The target is a bacterial menaquinone-dependent protoporphyrinogen oxidase.

Target sequence: MEIKVLVTYASMHGSTQEVAEDIAATLRSQGVEVDLRSIRAVRSLEGYRAAVLGAPFYMFHWHTDARRFLVRFQRELTSGLPIAIFAGGPIEDSNEQWRDRRSDLDKELAKFPWLTPVSVQLIGGKFDPARLRFPYNLIPAMRNMPANDLRDWAVIRAWASALPEKFQLVVSH

Starting nanobody, numbered sequentially along its chain: QLQLVESGGGLVQAGGSMRLSCAASRNIEAYALGWHRQAPGKQRELVAKISVLGTDYADSVKGRFTISRDNTKNTVYLQMNSLKVEDTAVYYCAAELLLFGVSYWGQGTQVTVSS

Backbone model:
Amino acid sequence: MEIKVLVTYASMHGSTQEVAEDIAATLRSQGVEVDLRSIRAVRSLEGYRAAVLGAPFYMFHWHTDARRFLVRFQRELTSGLPIAIFAGGPIEDSNEQWRDRRSDLDKELAKFPWLTPVSVQLIGGKFDPARLRFPYNLIPAMRNMPANDLRDWAVIRAWASALPEKFQLVVSH
Amino acid sequence: QLQLVESGGGLVQAGGSMRLSCAASRNIEAYALGWHRQAPGKQRELVAKISVLGTDYADSVKGRFTISRDNTKNTVYLQMNSLKVEDTAVYYCAAELLLFGVSYWGQGTQVTVSS
């Protein structure tokens, strides 16, 4: 039986999508079959042995699509489908902001008391003014912000590499 | 680091009005700004938010509270009308960098509504 994992994401500006792509590539390099899809393109969880769900914070909340995914698939997630979660986090590298963002993520996940993720990872954020989309590209203050990228790809790949064991998968060659 | 300082809280009778201010240490155009409140023994809740994309309110304050901003003064306001005893709380100003969810918090200002 092929082991198939869903990697699904919401993204405002592409940073979370790029992380999801790297997680999928890392899992594939370990022999895992991966479907990589945006949350809005996911129709069913049938046929998957596990899921990875990623999304950034937006407007003081974890992205609405991620919260709706948890509600929509509550039955599957409570009936034994393992899930790992990652979230986009700070673009200023301070211990206070990492702590605050992790606390915010924990509070958001606590709204789903039935949810027991096998792993939860906070990922540094990225900002690139050259990649802003409408209407954000019309905001002078955002266009003039310096680019920054706090994504630690070694941490992301290490986290992804550990997921098959946490999902209790048997990986074939 | 963005710093936020709230002011304008105090004691007010039920049915009265009060205006809270939140002064930011730098330009706020790239931020979503929000007012949160925490009543004794309750969890902190979002009351109102504003960004270049618009405004939104908690159901419990719709029609009574108005959030606004003055980018030239780097200041956000919460106009609170028709105040009720249940509006009694510490009110916090918060800012979130758009698209990234990075939050900054003020120290809070007490609003007490007496009957």

All structures and binding outcomes here are computed predictions, not laboratory measurements.

## Mutant 1

Does arginine in place of the binder's Ser103, in CDR3, cost us anything in binding?

No, predicted binding improves, and this mutant becomes the baseline. The starting design has no reliable placement on the target. Now Arg103 lies against target Phe60, makes a backbone hydrogen bond to Gln97 and forms a salt bridge with Asp104. That charge pairing probably helps anchor the loop, despite the target's positive Arg101 nearby.

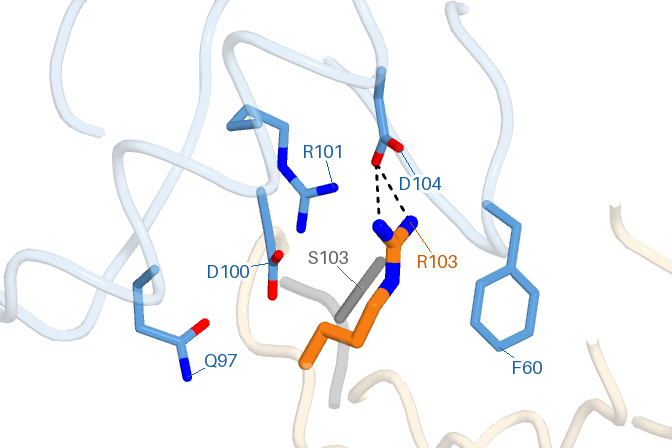
Arginine (orange) in place of Ser103 (gray), with target residues including Phe60, Gln97 and Asp104 in blue. Dashes in these pictures mark polar contacts in a single prediction; the text follows the consensus of the predictions, so the two can differ.

## Mutant 2

With phenylalanine in place of Leu33 in CDR1 and leucine in place of Val102 in CDR3, would the complex be more or less stable?

More stable, by prediction, and both mutations join the baseline. Position 33 still only grazes target Phe60, and Leu102 rests on target Ile91 and Glu92 as valine did. Binder Gly101 gains a backbone hydrogen bond with target Ile91, while binder Tyr104 loses its bond to Glu92. Neither mutation can be credited alone.

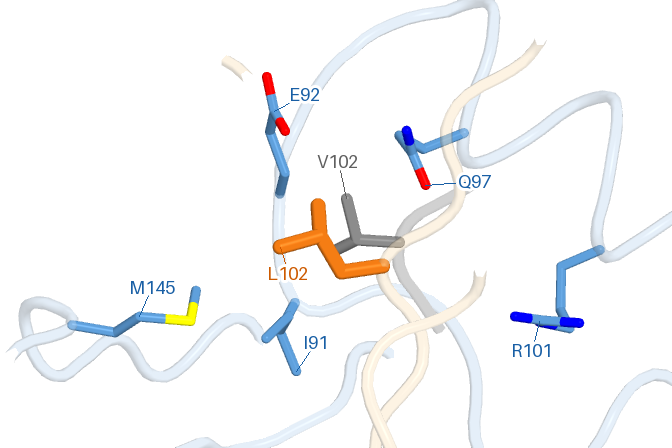
Leucine in place of Val102, with target Ile91, Glu92 and Gln97.

## Mutant 3

Does glutamine in place of Arg103 strengthen the binder's hold?

No, predicted binding gets much weaker, and the binder no longer settles into a dependable position. Glutamine is fairly long and polar but neutral, so losing the salt bridge to target Asp104 is a likely cause.

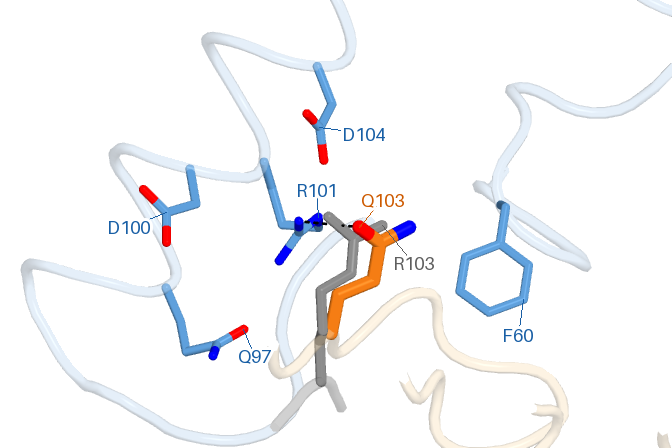
Glutamine in place of Arg103, with target Phe60, Gln97 and Asp104.

## Mutant 4

Does the mutant with threonine in place of Arg103 bind more tightly than the baseline?

No, it is predicted to bind far less tightly. Threonine still touches target Phe60 and hydrogen-bonds to Arg101, but the links to Gln97 and Asp104 are gone. Relieving the repulsion between the two arginines apparently cannot make up for them.

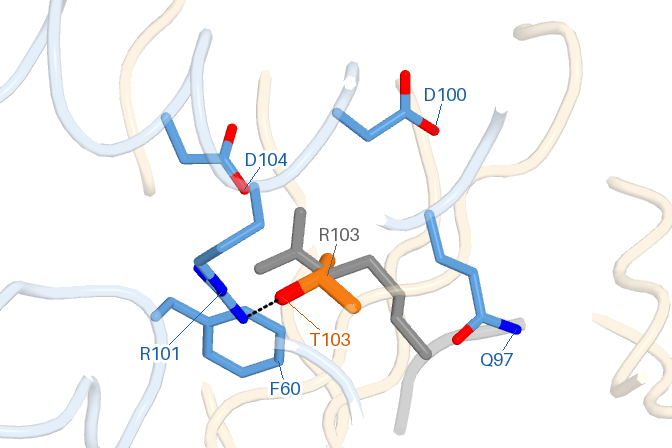
Threonine in place of Arg103, with target Phe60, Arg101 and Asp104.

## Mutant 5

Is the binder likely to gain or lose affinity with serine in place of Arg103?

It is expected to lose a great deal. Serine hydrogen-bonds to target Arg101 but gives up Phe60, Gln97 and Asp104. Since this restores the starting residue, binder Phe33 and Leu102 evidently cannot stand in for the arginine.

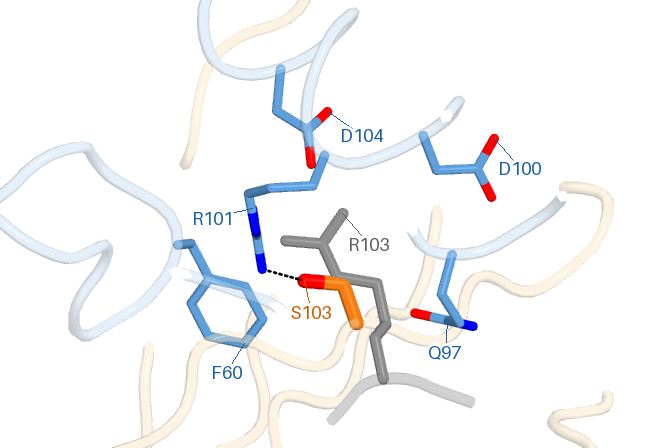
Serine in place of Arg103, with target Phe60, Arg101 and Asp104.

## Mutant 6

True or false: tyrosine in place of Glu29 in CDR1, together with tyrosine in place of Arg103, would outperform the baseline?

False, it is predicted to underperform badly, with no trustworthy bound arrangement. Glu29 only brushes target Ile139 in the baseline, whereas Arg103 supplies the salt bridge. Position 103 is therefore the likelier cause, though this pair does not isolate it.

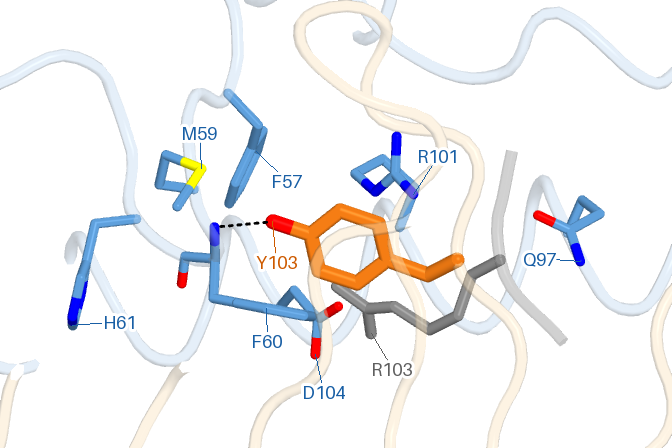
Tyrosine in place of Arg103, with target Phe60, His61 and Asp104.

## Mutant 7

Do valine in place of Phe100 and tyrosine in place of Arg103, both in CDR3, cost us anything?

Yes, predicted binding falls. Phe100 reaches target His13, Ile91, Lys126, Phe127, Leu132 and Met142, while the smaller valine keeps only Ile91 and Phe127. Tyr103 meets target Phe60, Arg101 and Asp104, keeps the Gln97 bond and hydrogen-bonds to the Phe60 backbone, but cannot form a salt bridge. Either loss could contribute.

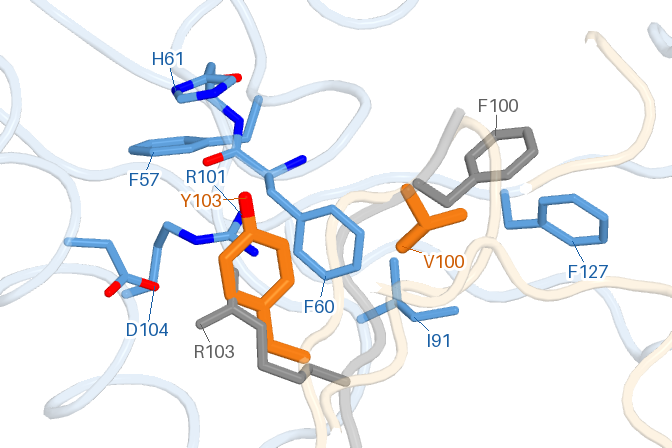
Tyrosine in place of Arg103 and valine in place of Phe100, with target Phe60, Ile91, Asp104 and Phe127.

## Mutant 8

If phenylalanine went into CDR1 in place of Ala32, would the complex be more or less stable?

Far less stable in the prediction, which finds no convincing way to seat the binder. Ala32 sits against target Met59, and a spot that suits a methyl group may have no room for an aromatic ring.

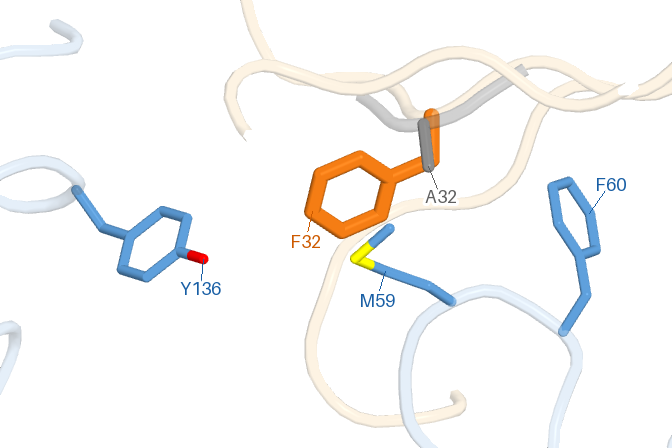
Phenylalanine in place of Ala32, with target Met59, Phe60 and Tyr136.

## Mutant 9

Do serine in place of Lys49, in CDR2, and histidine in place of Arg103 strengthen the binder's hold?

No, modelled binding gets weaker. Lys49 hydrogen-bonds to the backbone of target Met59 and leans on Phe60, both of which the short serine scarcely reaches. His103 keeps the target Phe60 and Gln97 contacts and hydrogen-bonds to Arg101 and Asp104. Being mostly neutral, it probably replaces the salt bridge imperfectly, but the two mutations' effects cannot be separated.

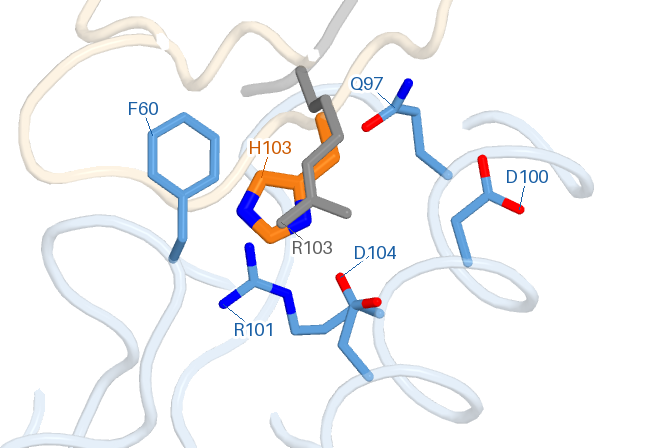
Histidine in place of Arg103, with target Phe60, Arg101 and Asp104.

## Mutant 10

Does the mutant with phenylalanine in place of Leu97 and valine in place of Gly101, both in CDR3, bind more tightly than the baseline?

No, less tightly, as computed. Phe97 meets target Phe127, Met142 and Met145, just as leucine does. Val101 keeps the backbone bond with target Ile91 and adds contacts with Phe57, Gly89, Pro90 and Arg101. These contacts do not explain the decline, though crowding or reduced loop flexibility might.

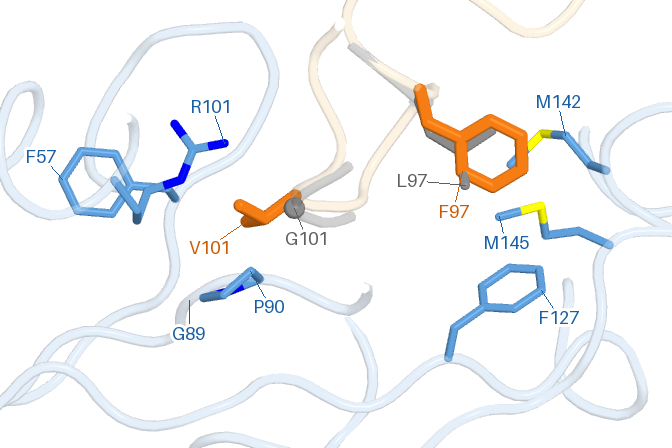
Valine in place of Gly101 and phenylalanine in place of Leu97, with target Phe57, Pro90, Phe127 and Met145.

## Mutant 11

Is affinity likely to rise or fall with lysine in place of Phe33 in CDR1 and asparagine in place of Tyr104 in CDR3?

It is expected to fall sharply. Position 33 skims target Phe60 either way, and position 104 loses only a faint contact with target Glu92. The backbone bond between binder Gly101 and target Ile91 also disappears. The direct contacts explain little, so perhaps one or both aromatic residues support the binder's loop shape.

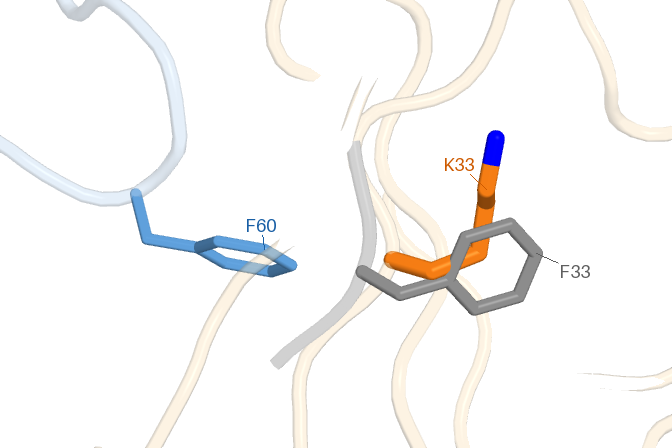
Lysine in place of Phe33, with target Phe60.

## Mutant 12

True or false: a binder with valine in place of both Phe100 and Leu102 would outperform the baseline?

False, the two are predicted roughly to tie, and the baseline stays. Val100 covers less of the target than phenylalanine but retains Ile91 and Phe127 and adds Met145. Val102 keeps target Ile91 and Glu92. The large ring is thus dispensable in this pairing, which hints that position 103 matters more in mutant 7.

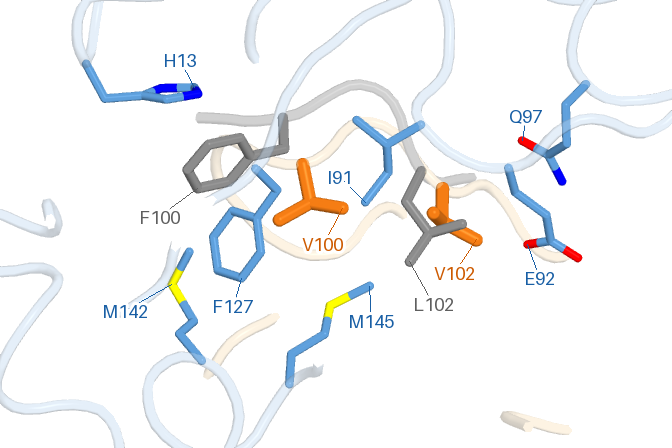
Valine in place of both Phe100 and Leu102, with target Ile91, Glu92, Phe127 and Met145.

## Mutant 13

Do methionine in place of Leu53, in CDR2, and valine in place of Glu96, in CDR3, cost us anything?

No, predicted binding improves greatly, and both enter the baseline. Leu53 has only a glancing contact with target Tyr58, and Met53 has no lasting contact. Glu96 touches target Phe60, bonds to its backbone and forms a salt bridge with Arg101, but also lies near the negative Asp104. Val96 simply rests against Phe60.

The binder shifts, gaining backbone hydrogen bonds from its Leu99 to target Met59 and from its Phe100 to target Arg101, while its Ala32 leaves Met59. A nonpolar residue plausibly suits the Phe60 ring better than a partly buried charge, although a contribution from Met53 cannot be excluded.

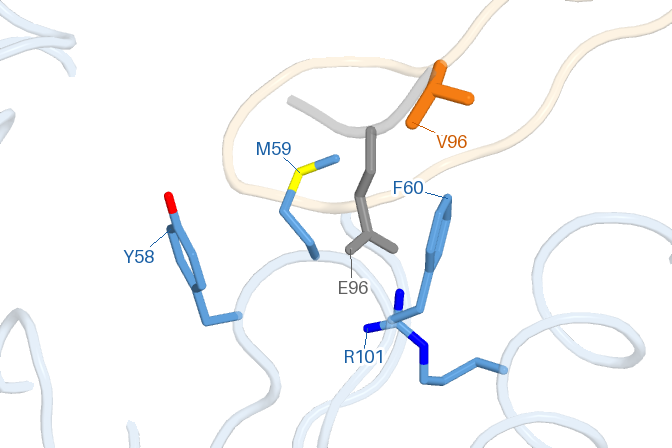
Valine in place of Glu96, with target Met59, Phe60 and Arg101.

## Mutant 14

With tyrosine in place of Leu99 and threonine in place of Leu102 in CDR3, would the complex be more or less stable?

Less stable than the new baseline, by prediction. Tyr99 keeps target Tyr58, Tyr136 and the Met59 backbone bond, reaches Met12 and hydrogen-bonds to His13, but leaves Met142. Thr102 keeps target Gln97 while losing Pro90 and Glu92, and binder Arg103 loses its bond to Gln97. Leucine's nonpolar surface may fit better at one or both sites.

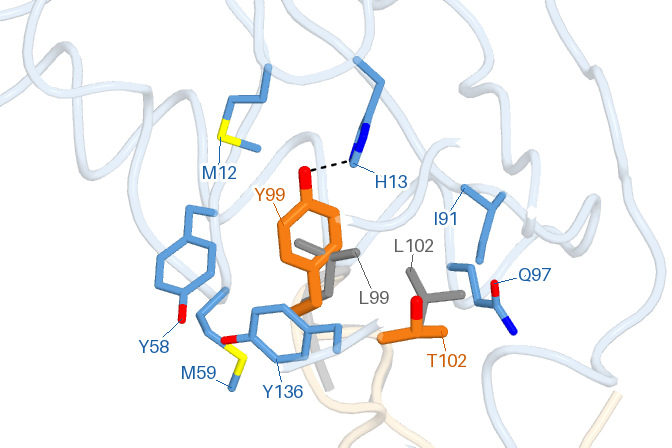
Tyrosine in place of Leu99 and threonine in place of Leu102, with target His13, Tyr58, Gln97 and Tyr136.

## Mutant 15

Does methionine in place of Glu29 strengthen the binder's hold?

No, predicted binding stays roughly where it was, and the mutation is not kept. Glutamate lightly touches target Ile139, Pro140 and Ala141, and methionine merely brushes Ile139 and Ala141. This CDR1 position seems too peripheral for the swap to matter.

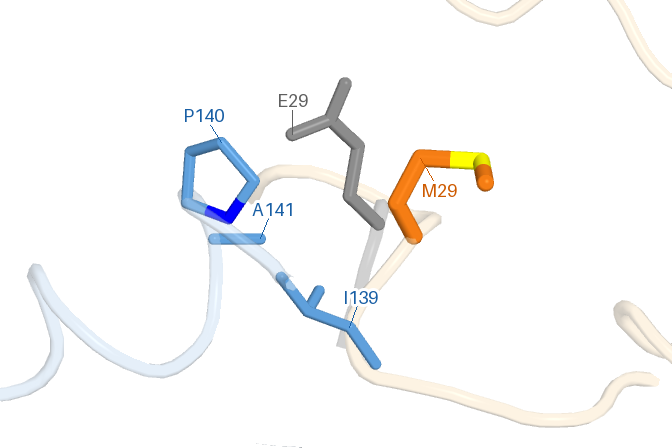
Methionine in place of Glu29, with target Ile139, Pro140 and Ala141.

## Mutant 16

Does the mutant with aspartate in place of Leu97 and tyrosine in place of Leu98 bind more tightly than the baseline?

No, it is predicted to bind far less tightly, and its placement becomes uncertain. In the baseline, these CDR3 leucines sit against target Met145 and Tyr136, respectively. A charge beside methionine, a bulkier ring beside tyrosine, or both could disrupt this hydrophobic patch.

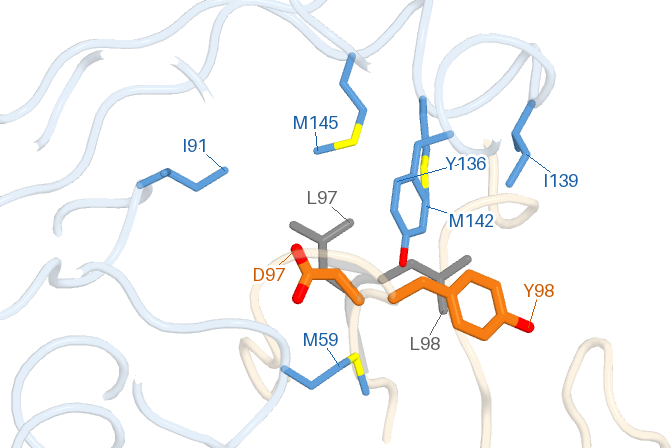
Tyrosine in place of Leu98 and aspartate in place of Leu97, with target Tyr136, Met142 and Met145.

## What the target wants

The best design is mutant 13, predicted to bind far better than the start, with a confidently modelled interface. It carries Phe33, Met53, Val96, Leu102 and Arg103.

Final sequence: QLQLVESGGGLVQAGGSMRLSCAASRNIEAYAFGWHRQAPGKQRELVAKISVMGTDYADSVKGRFTISRDNTKNTVYLQMNSLKVEDTAVYYCAAVLLLFGLRYWGQGTQVTVSS

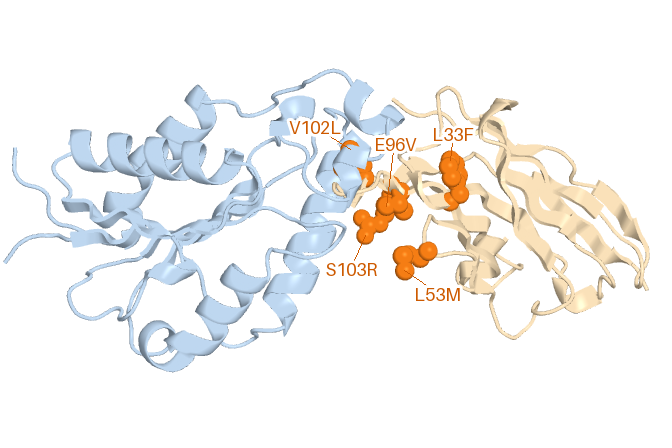
The final complex, with the target pale blue, the binder pale orange and side chains that differ from the start as orange spheres.

The predictions favor an interface carried by CDR3, with binder Asn27 and Ala30 in CDR1 adding contacts to target Ala141 and Met142. The clearest preference is for arginine at binder position 103, long enough to lie along target Phe60 and charged to pair with Asp104.

Before it, they favor a largely hydrophobic stretch. Binder Val96 meets target Phe60, and the leucines at 97 to 99 cover target Tyr58, Tyr136, Met142 and Met145. Binder Phe100 meets target Ile91 and Phe127, while binder Leu102 and Tyr104 gather around target Glu92, the tyrosine with a hydrogen bond. Valines at 100 and 102 are tolerated together on an earlier baseline, and position 29 accepts methionine.

The predictions argue most directly against replacing Arg103 and, at least before the binder shifts, against a large ring at position 32. Paired mutations also suggest avoiding negative charge at 96 or 97, more polar residues at 99 and 102, added bulk at 97 and Gly101, and the joint loss of the aromatic residues at 33 and 104.